The target is a TfoX N-terminal domain-containing protein from Micromonosporaceae.

Target sequence: MPSRKVSTPQWEQLLAAVQDLHPEVTSGAMFGMPCAKAGGKAFMGSFDGGAVFKLDEPTRGQALSLAGSELFDPSGGRPMREWIVVGVHHQDRWITFAQAALDKVRPA

Starting minibinder sequence: SKKLKKEYYIFAPPLKDGTFEIFGKYGDKINVAKIDFEKLWNMSEKEFLEFVKKNFPKKIVEIFEEVLEEEGFEEFKKHLEEIKREELQ

Computed backbone of the complex, before any changes:
């Protein structure tokens, strides 16, 4: 199993908090990465000890501006356009990014 | 929490022609395999696993088998379609 795609206590804490606020959110996996879904669409996941969020602007830029944050680039050469990895040292910000990511993927 | 492991695979975002590149990392070695999205979409799970077996060492194949068992092959393909659509617009 890829070690970078493992649940952590901090991820489980975030998932629980998001599900408490938004009971429609389910857990699942995407390419072996633990993730949260709404309406069948993944919007955040557990990666590399941190969390990754699918974001629109301006929130995407805000997340990327945090020290150590990066575009999600697991292959090391072709980053994904909308997904930002935010490290555990910014976990106090995760709920805000989770909410924005959820809003992006919510069914209309 | 689990200890870091050296073996994993990664799907890169697709090339403009819809080709996906799959990186299988094990130790200091990297194998890369390419598969056209339309070809992959029309594969059975068995056909996809045979493709993986032809292109990657046993350790990477085992990871694919675990992922498909957990995620389901149809859900796995759905995620690839979503990435293709979103990254290629």
């Amino acid at each position: 199993m890829p070690s970078r795609k493992v649940s952590t206590p901090q991820w489980e804490q975030l998932l629980a908090a998001v599900q408490d606020l938004h009971p429609e959110v389910t857990s699942g996996a995407m390419f072996g990465m633990p993730c949260a879904k709404a309406g069948g669409k993944a919007f955040m996941g557990s990666f590399d000890g941190g969390a990754v969020f699918k974001l629109d602007e301006p929130t995407r830029g805000q997340a990327l501006s945090l020290a150590g944050s990066e575009l999600f680039d697991p292959s090391g050469g072709r980053p994904m356009r909308e997904w930002i990895v935010v490290g555990v040292h910014h976990q106090d910000r995760w709920i805000t990014f989770a909410q924005a990511a959820l809003d992006k993927v919510r069914p209309a | 929490s689990k200890k870091l492991k050296k073996e994993y695979y990664i799907f890169a975002p697709p090339l403009k022609d819809g080709t996906f590149e799959i990186f299988g990392k094990y130790g200091d070695k990297i194998n890369v395999a390419k598969i056209d999205f339309e070809k992959l979409w029309n594969m059975s799970e068995k056909e996809f696993l045979e493709f993986v077996k032809k292109n990657f060492p046993k350790k990477i194949v085992e990871i694919f088998e675990e992922v498909l068992e957990e995620e389901g092959f149809e859900e796995f393909k759905k995620h690839l379609e979503e990435i293709k659509r979103e990254e290629l617009q």

All structures and binding effects described here are predicted by computation rather than measured in a laboratory.

## Variant 1: E62K+E86L

Is it true that E62K+E86L would leave binding to the target unaffected?

Prediction: No, binding would drop sharply.

In the starting design, E86 on binder helix 4 forms a salt bridge with target K54, although it also lies near the like-charged target E82. Binder E62, on helix 3, has no stable contact. Leucine cannot keep the bridge, a plausible cost, but the variant cannot be placed reliably on the target, so its contacts are unknown.

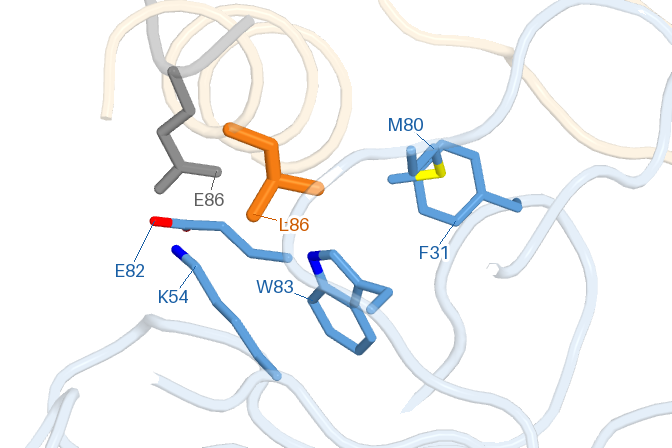
E86L with target F31, K54, M80, E82 and W83, showing the old side chain in gray, the new in orange and target residues in blue. Dashes in these pictures mark polar contacts in a single prediction; some don't hold up in repeat predictions, and the text doesn't count them.

## Variant 2: E7P+E87K

Does the E7P+E87K variant hold on to the target more tightly?

Prediction: Seemingly not; its grip loosens greatly.

E87 on binder helix 4 rests against target M80 and R81 and hydrogen-bonds with R81, while binder loop residue E7 makes no lasting contact. No dependable bound structure emerges for the variant. Lysine may be repelled by the arginine, and proline may constrain the loop, but the two effects cannot be separated.

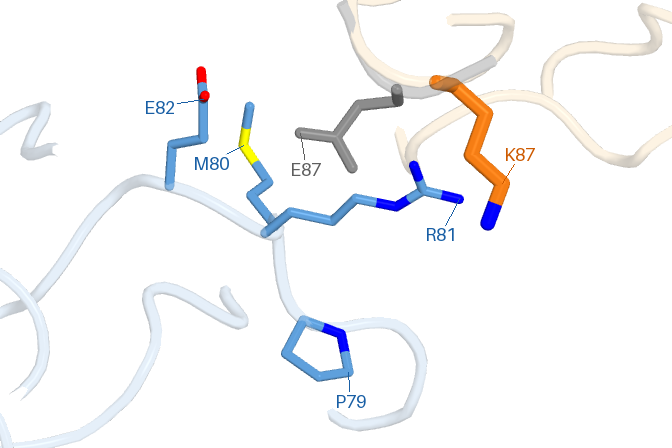
E87K, overlaid on the earlier design's pose, with target P79, M80, R81 and E82.

## Variant 3: L80F

What is the binding consequence of the L80F variant?

Prediction: Improvement.

Position 80 on binder helix 4 lies against target F31 both before and after the mutation. A phenyl ring probably fits this aromatic neighbor better than leucine does, enough to outweigh a lost hydrogen bond from binder K78 to the backbone of target G40. L80F is carried forward.

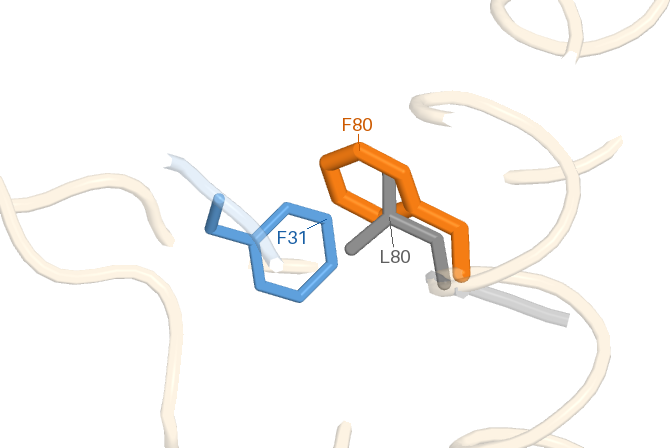
L80F beside target F31.

## Variant 4: F11W+P13Y

True or false: F11W+P13Y would boost the binder's affinity for the target?

Prediction: True, affinity goes up.

Both positions lie on binder strand 1. F11 touches target F31, F72 and P74; the larger tryptophan keeps these and reaches M30, M33 and M80. Binder P13 contacts target R78 through packing and a backbone hydrogen bond. Tyrosine spreads across target P74, S75, R78 and M80, hydrogen-bonding to S75 and the R78 backbone.

The larger rings likely bury more nonpolar surface, though neither can be credited alone. Both join L80F in the best design so far.

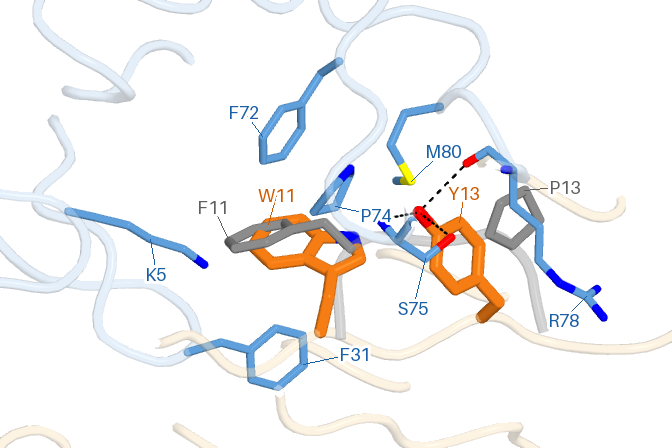
F11W+P13Y with target K5, F31, F72, P74, S75, R78 and M80.

## Variant 5: I10R+E86R

Relative to the best design so far, is the I10R+E86R variant a tighter or a looser binder?

Prediction: Much looser.

I10 on binder strand 1 sits against target F31, and binder E86 pairs with target K54. The variant's placement is too uncertain to reveal new contacts. Presumably one arginine brings charge into a hydrophobic contact while the other turns attraction to K54 into repulsion.

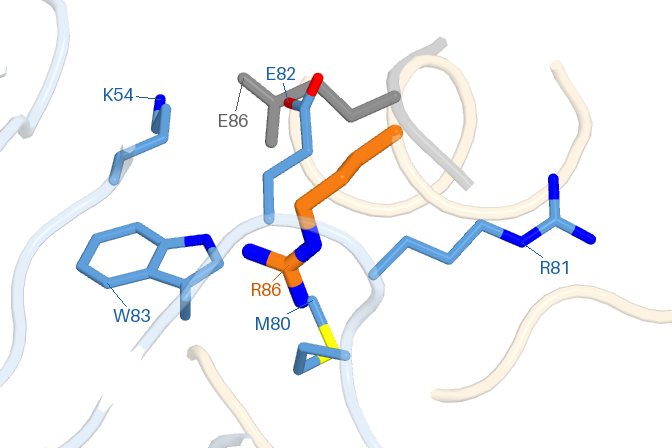
E86R, overlaid on the earlier design's pose, with target K54, M80, R81, E82 and W83.

## Variant 6: I10Y+Y13H

True or false: compared with the best design so far, I10Y+Y13H changes binding very little?

Prediction: False; binding deteriorates markedly.

Binder Y10 preserves the contact with target F31 and adds a backbone hydrogen bond to target K5. Binder H13, however, touches only target R78, giving up the tyrosine's hydrogen bonds and its packing with P74, S75 and M80. Binder W11 also loses target M80. The smaller ring at position 13 looks the likelier cause.

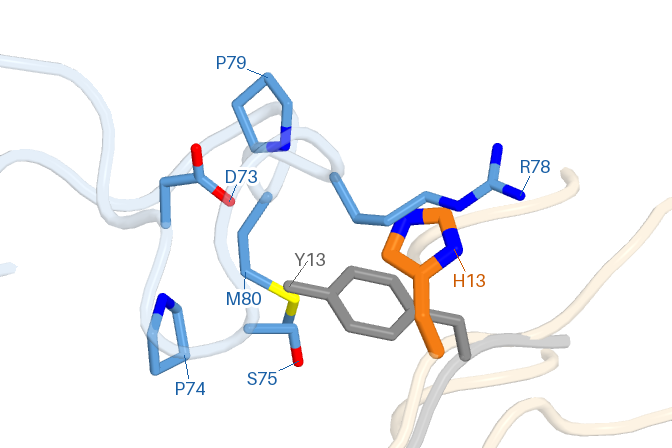
Y13H with target P74, S75, R78 and M80.

## Variant 7: E7N+E87A

Is it true that E7N+E87A would leave binding unaffected?

Prediction: No, binding would drop.

Binder E7 only grazes target S3, and asparagine finds no stable partner. Alanine at binder position 87 gives up the packing with target M80 and R81 and the hydrogen bonds to R81, probably the greater loss. Binder Y8 also leaves target S3, and binder E82 loses its salt bridge to target K54.

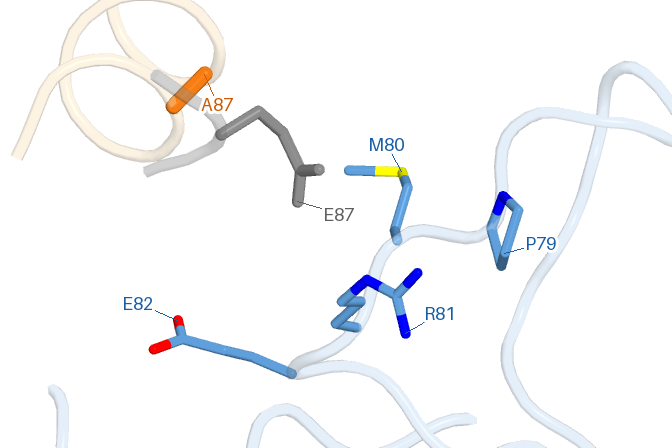
E87A with target P79, M80, R81 and E82.

## Variant 8: E87H

Does the E87H variant hold on to the target more tightly?

Prediction: Seemingly not; its grip stays similar.

Histidine lacks the glutamate's hydrogen bonds to target R81 but still lies against M80 and R81, and binder F23 gains contact with target R78. This suggests that position 87 can do without a negative charge if that packing survives. The best design so far keeps E87.

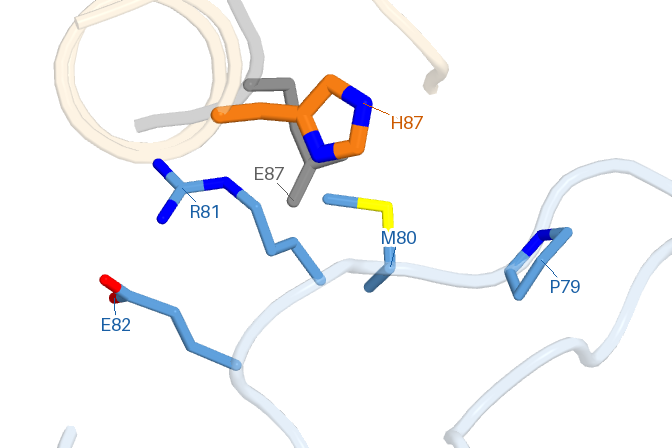
E87H with target P79, M80, R81 and E82.

## Variant 9: F80I+E87W

Which word describes the binding consequence of F80I+E87W?

Prediction: Decline, and a large one.

Binder I80 still touches target F31, but without the ring favored in variant 3. Binder W87 meets target M80 and W83 while abandoning R81. The bridge from binder E82 to target K54 also goes, although binder H79 gains a hydrogen bond to target K37. Either mutation could account for the loss.

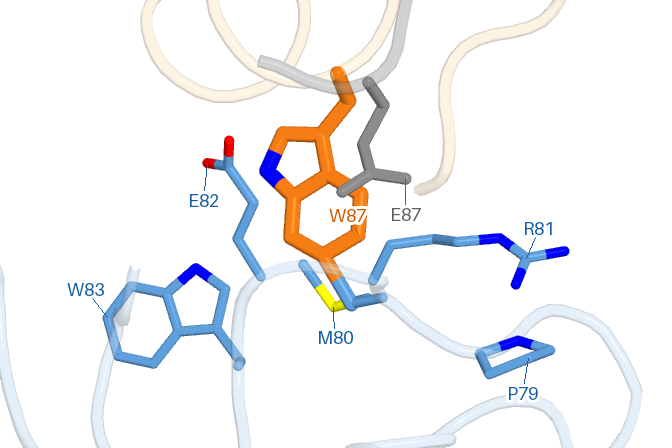
E87W with target M80, R81 and W83.

## Variant 10: W11L+I83Y

True or false: W11L+I83Y would boost affinity for the target?

Prediction: False; affinity goes down steeply.

Binder W11 covers the hydrophobic patch around target F31, and I83 on binder helix 4 shares target M30, F31 and M80 with it. The model gives no trustworthy arrangement for the variant. Leucine may underfill the patch, while tyrosine may crowd a space that suits isoleucine.

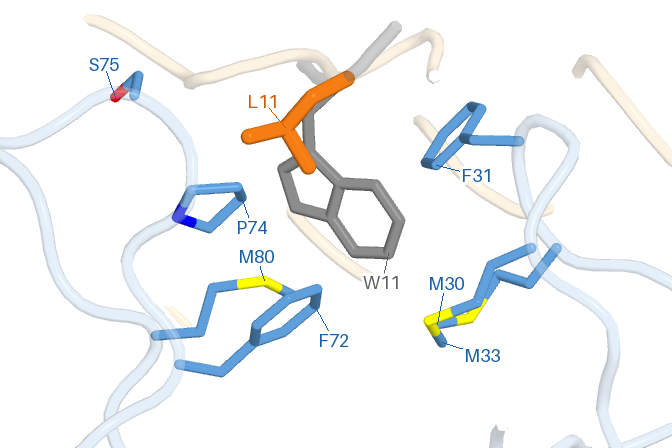
W11L with target M30, F31, M33, F72, P74 and M80.

## Variant 11: F80Y+E82F

Is F80Y+E82F a tighter or a looser binder than the best design so far?

Prediction: Far looser.

Binder Y80 stays against target F31. Nearby on helix 4, E82F trades a salt bridge with target K54 for packing against target M30 and W83. Binder W11, A12 and Y13 lose target M33, F31 and M80, respectively. The added bulk may disturb the seating of strand 1, and the new nonpolar contacts apparently fail to compensate.

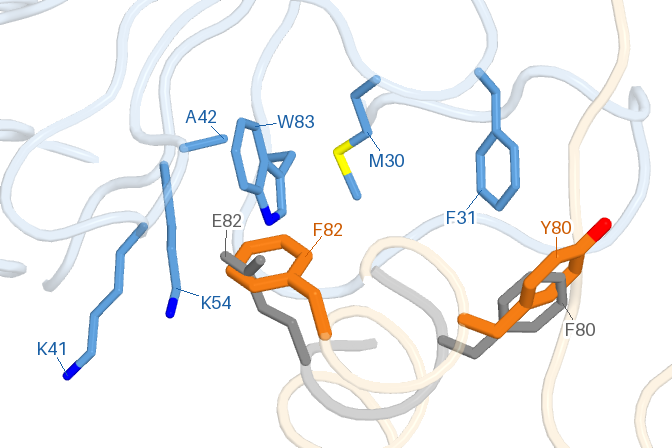
F80Y+E82F with target M30, F31, K41, A42, K54 and W83.

## Variant 12: E66W+E87F

True or false: E66W+E87F changes binding very little from the best design so far?

Prediction: False; binding deteriorates substantially.

Position 66 on binder helix 3 has no lasting contact with either side chain. Binder F87 retains target M80 but loses R81, which may explain part of the drop. Binder W11, E82 and I83 also lose target M33, K54 and M80, respectively. New contacts from binder W11 to target K5 and binder E86 to target W83 seem insufficient to offset this.

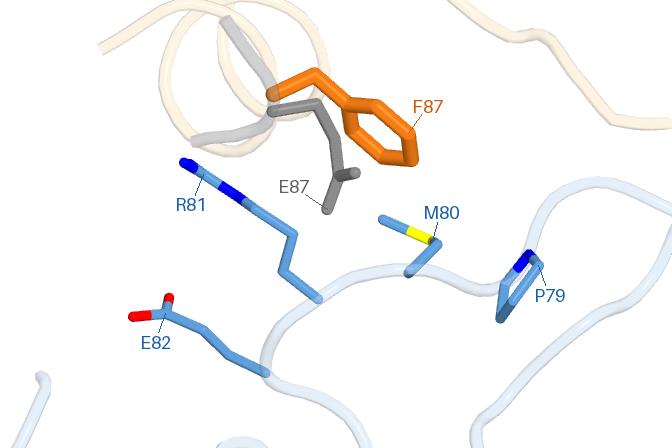
E87F with target P79, M80, R81 and E82.

## Variant 13: E7K+E86R

Is it true that E7K+E86R would leave binding unchanged?

Prediction: No, binding would fall considerably.

Binder position 7 merely shifts from brushing target S3 to brushing M1 and P2. Binder R86 hydrogen-bonds to the backbone of target A42 but puts a positive charge beside target K54. Both binder salt bridges to K54 vanish, making charge reversal a likely cause. Binder I83 also loses target M80, and binder E87 loses a hydrogen bond to target R81.

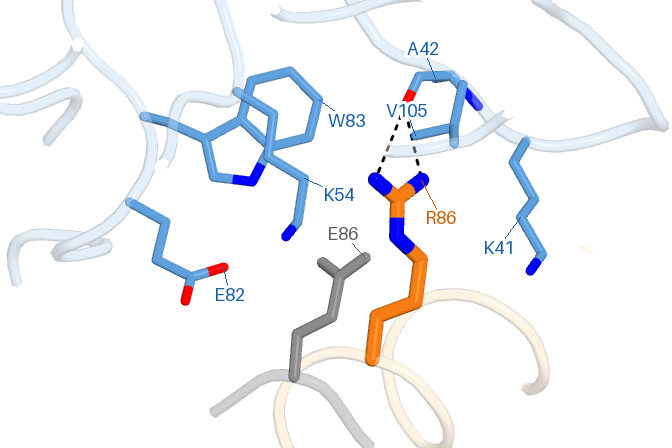
E86R with target K41, A42, K54, E82 and W83.

## Variant 14: W11L+E87M

Does W11L+E87M hold the target more tightly?

Prediction: Seemingly not; its grip is much weaker.

Binder L11 reaches only target P74 and S75, leaving the methionines and phenylalanines that tryptophan covers. Binder M87 keeps none of the glutamate's contacts with target M80 and R81. Binder Y8, Y9 and Y13 lose contacts too, suggesting that the strand and the end of helix 4 loosen together.

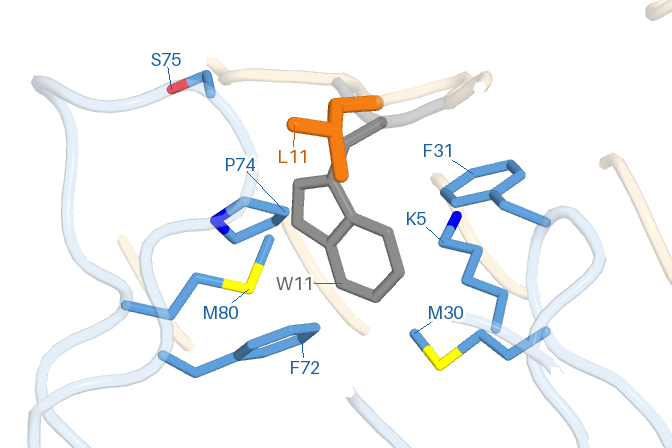
W11L with target M30, F31, F72, P74, S75 and M80.

## Variant 15: E71K+E86Q

What does E71K+E86Q mean for binding?

Prediction: Decline, by a wide margin.

E71 on binder helix 3 nestles against target A29 and M30 and hydrogen-bonds to the backbone of F31 and G32. A lysine side chain cannot accept such bonds, and glutamine at binder position 86 cannot form a salt bridge with target K54. Neither new residue holds a contact, and the binder adopts a different pose, perhaps because both anchors are gone.

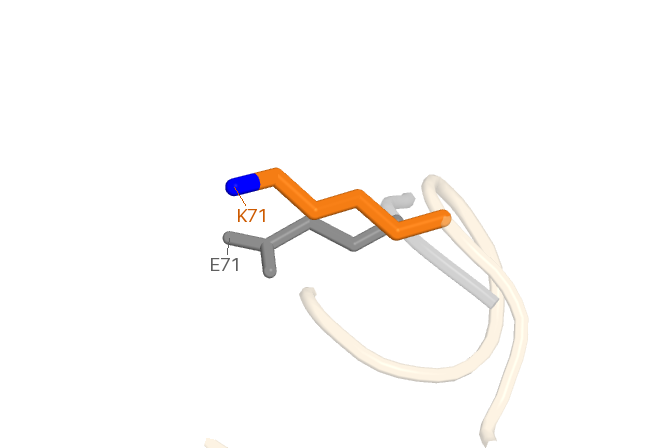
E71K, with the earlier binder superimposed on the variant's pose.

## Variant 16: E66S+E82A

True or false: E66S+E82A would raise the binder's affinity?

Prediction: False; affinity goes down.

Binder position 66 remains without a stable partner. Alanine at binder position 82 removes a salt bridge to target K54, and binder W11 loses target M80. The missing bridge is the most direct explanation, although E82A is not tested alone.

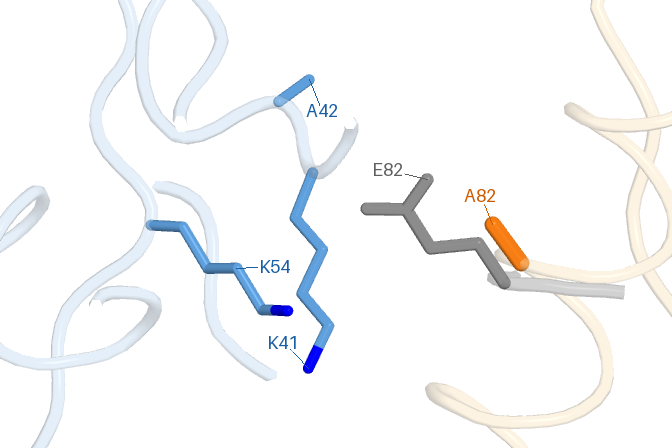
Binder mutation E82A with target K41, A42 and K54.

## Variant 17: K3E+K6E

Relative to the best design so far, does K3E+K6E bind more tightly or more loosely?

Prediction: More tightly.

Neither binder loop position has a stable target contact before or after, and binder W11 loses target M80, so the contacts do not explain the gain. One possibility is longer-range attraction to basic target residues such as R4 and K5. Both mutations are carried forward.

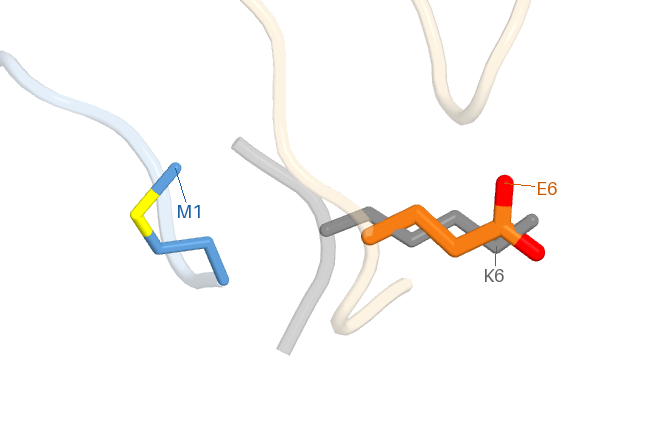
K6E with target M1.

## Variant 18: W11L+E87Y

True or false: compared with the best design so far, W11L+E87Y makes little difference to binding?

Prediction: False; binding deteriorates severely.

Binder L11 keeps target P74 but loses M30, F31, M33 and F72. Binder Y87 keeps target M80 but loses R81. The pose shifts, with binder Y8 meeting target R4, binder I30 leaving target S75, and binder E82 leaving target K41 and A42. Reduced hydrophobic coverage and the loss of R81 probably both contribute.

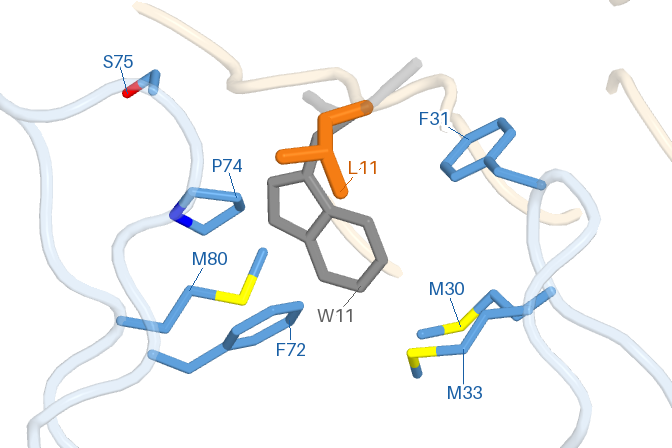
W11L with target M30, F31, M33, F72, P74, S75 and M80.

## What the predictions favor

The best design overall is variant 17, which carries K3E+K6E+F11W+P13Y+L80F. It is predicted to bind far better than the starting design, and its interface is modelled with confidence.

Final sequence: SKELKEEYYIWAYPLKDGTFEIFGKYGDKINVAKIDFEKLWNMSEKEFLEFVKKNFPKKIVEIFEEVLEEEGFEEFKKHFEEIKREELQ

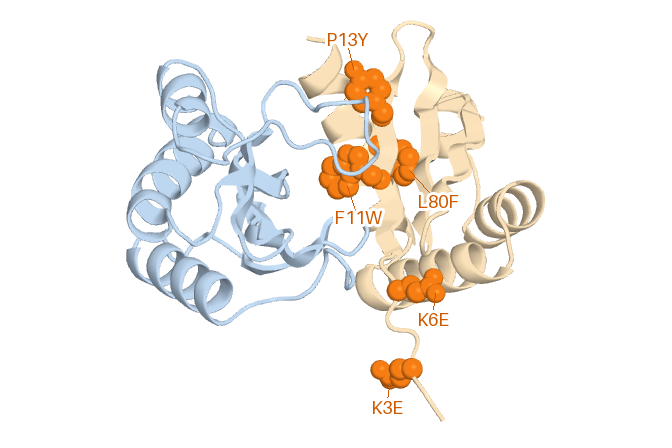
The final complex, with the target pale blue, the binder pale orange and side chains that differ from the start as orange spheres.

The predictions favor a hydrophobic enclosure around target F31, built from binder I10, W11, A12, V67, F76, H79, F80 and I83. Phenylalanine at position 80 is the only gain isolated by a single mutation. Large aromatics at binder positions 11 and 13 are favored as a pair, with W11 covering the patch around target F31 and Y13 lying against target R78 and M80.

Around this core, the predictions favor acidic binder residues. E71 hydrogen-bonds to the backbone of target F31 and G32, and binder E82 and E86 pair with target K54. Binder E21 and E75, never mutated here, pair with target R78 and K37. Binder position 87 suits glutamate or histidine, both of which lie against target M80 and R81. Glutamates at binder positions 3 and 6 are favored together despite having no stable contact.

The changes to avoid in the binder appear to be smaller side chains at 11 and 13, loss of the acids at 71, 82 and 86, and replacements at 87 that give up target R81. These cautions come from paired mutations, so each position's share of the predicted loss remains an inference.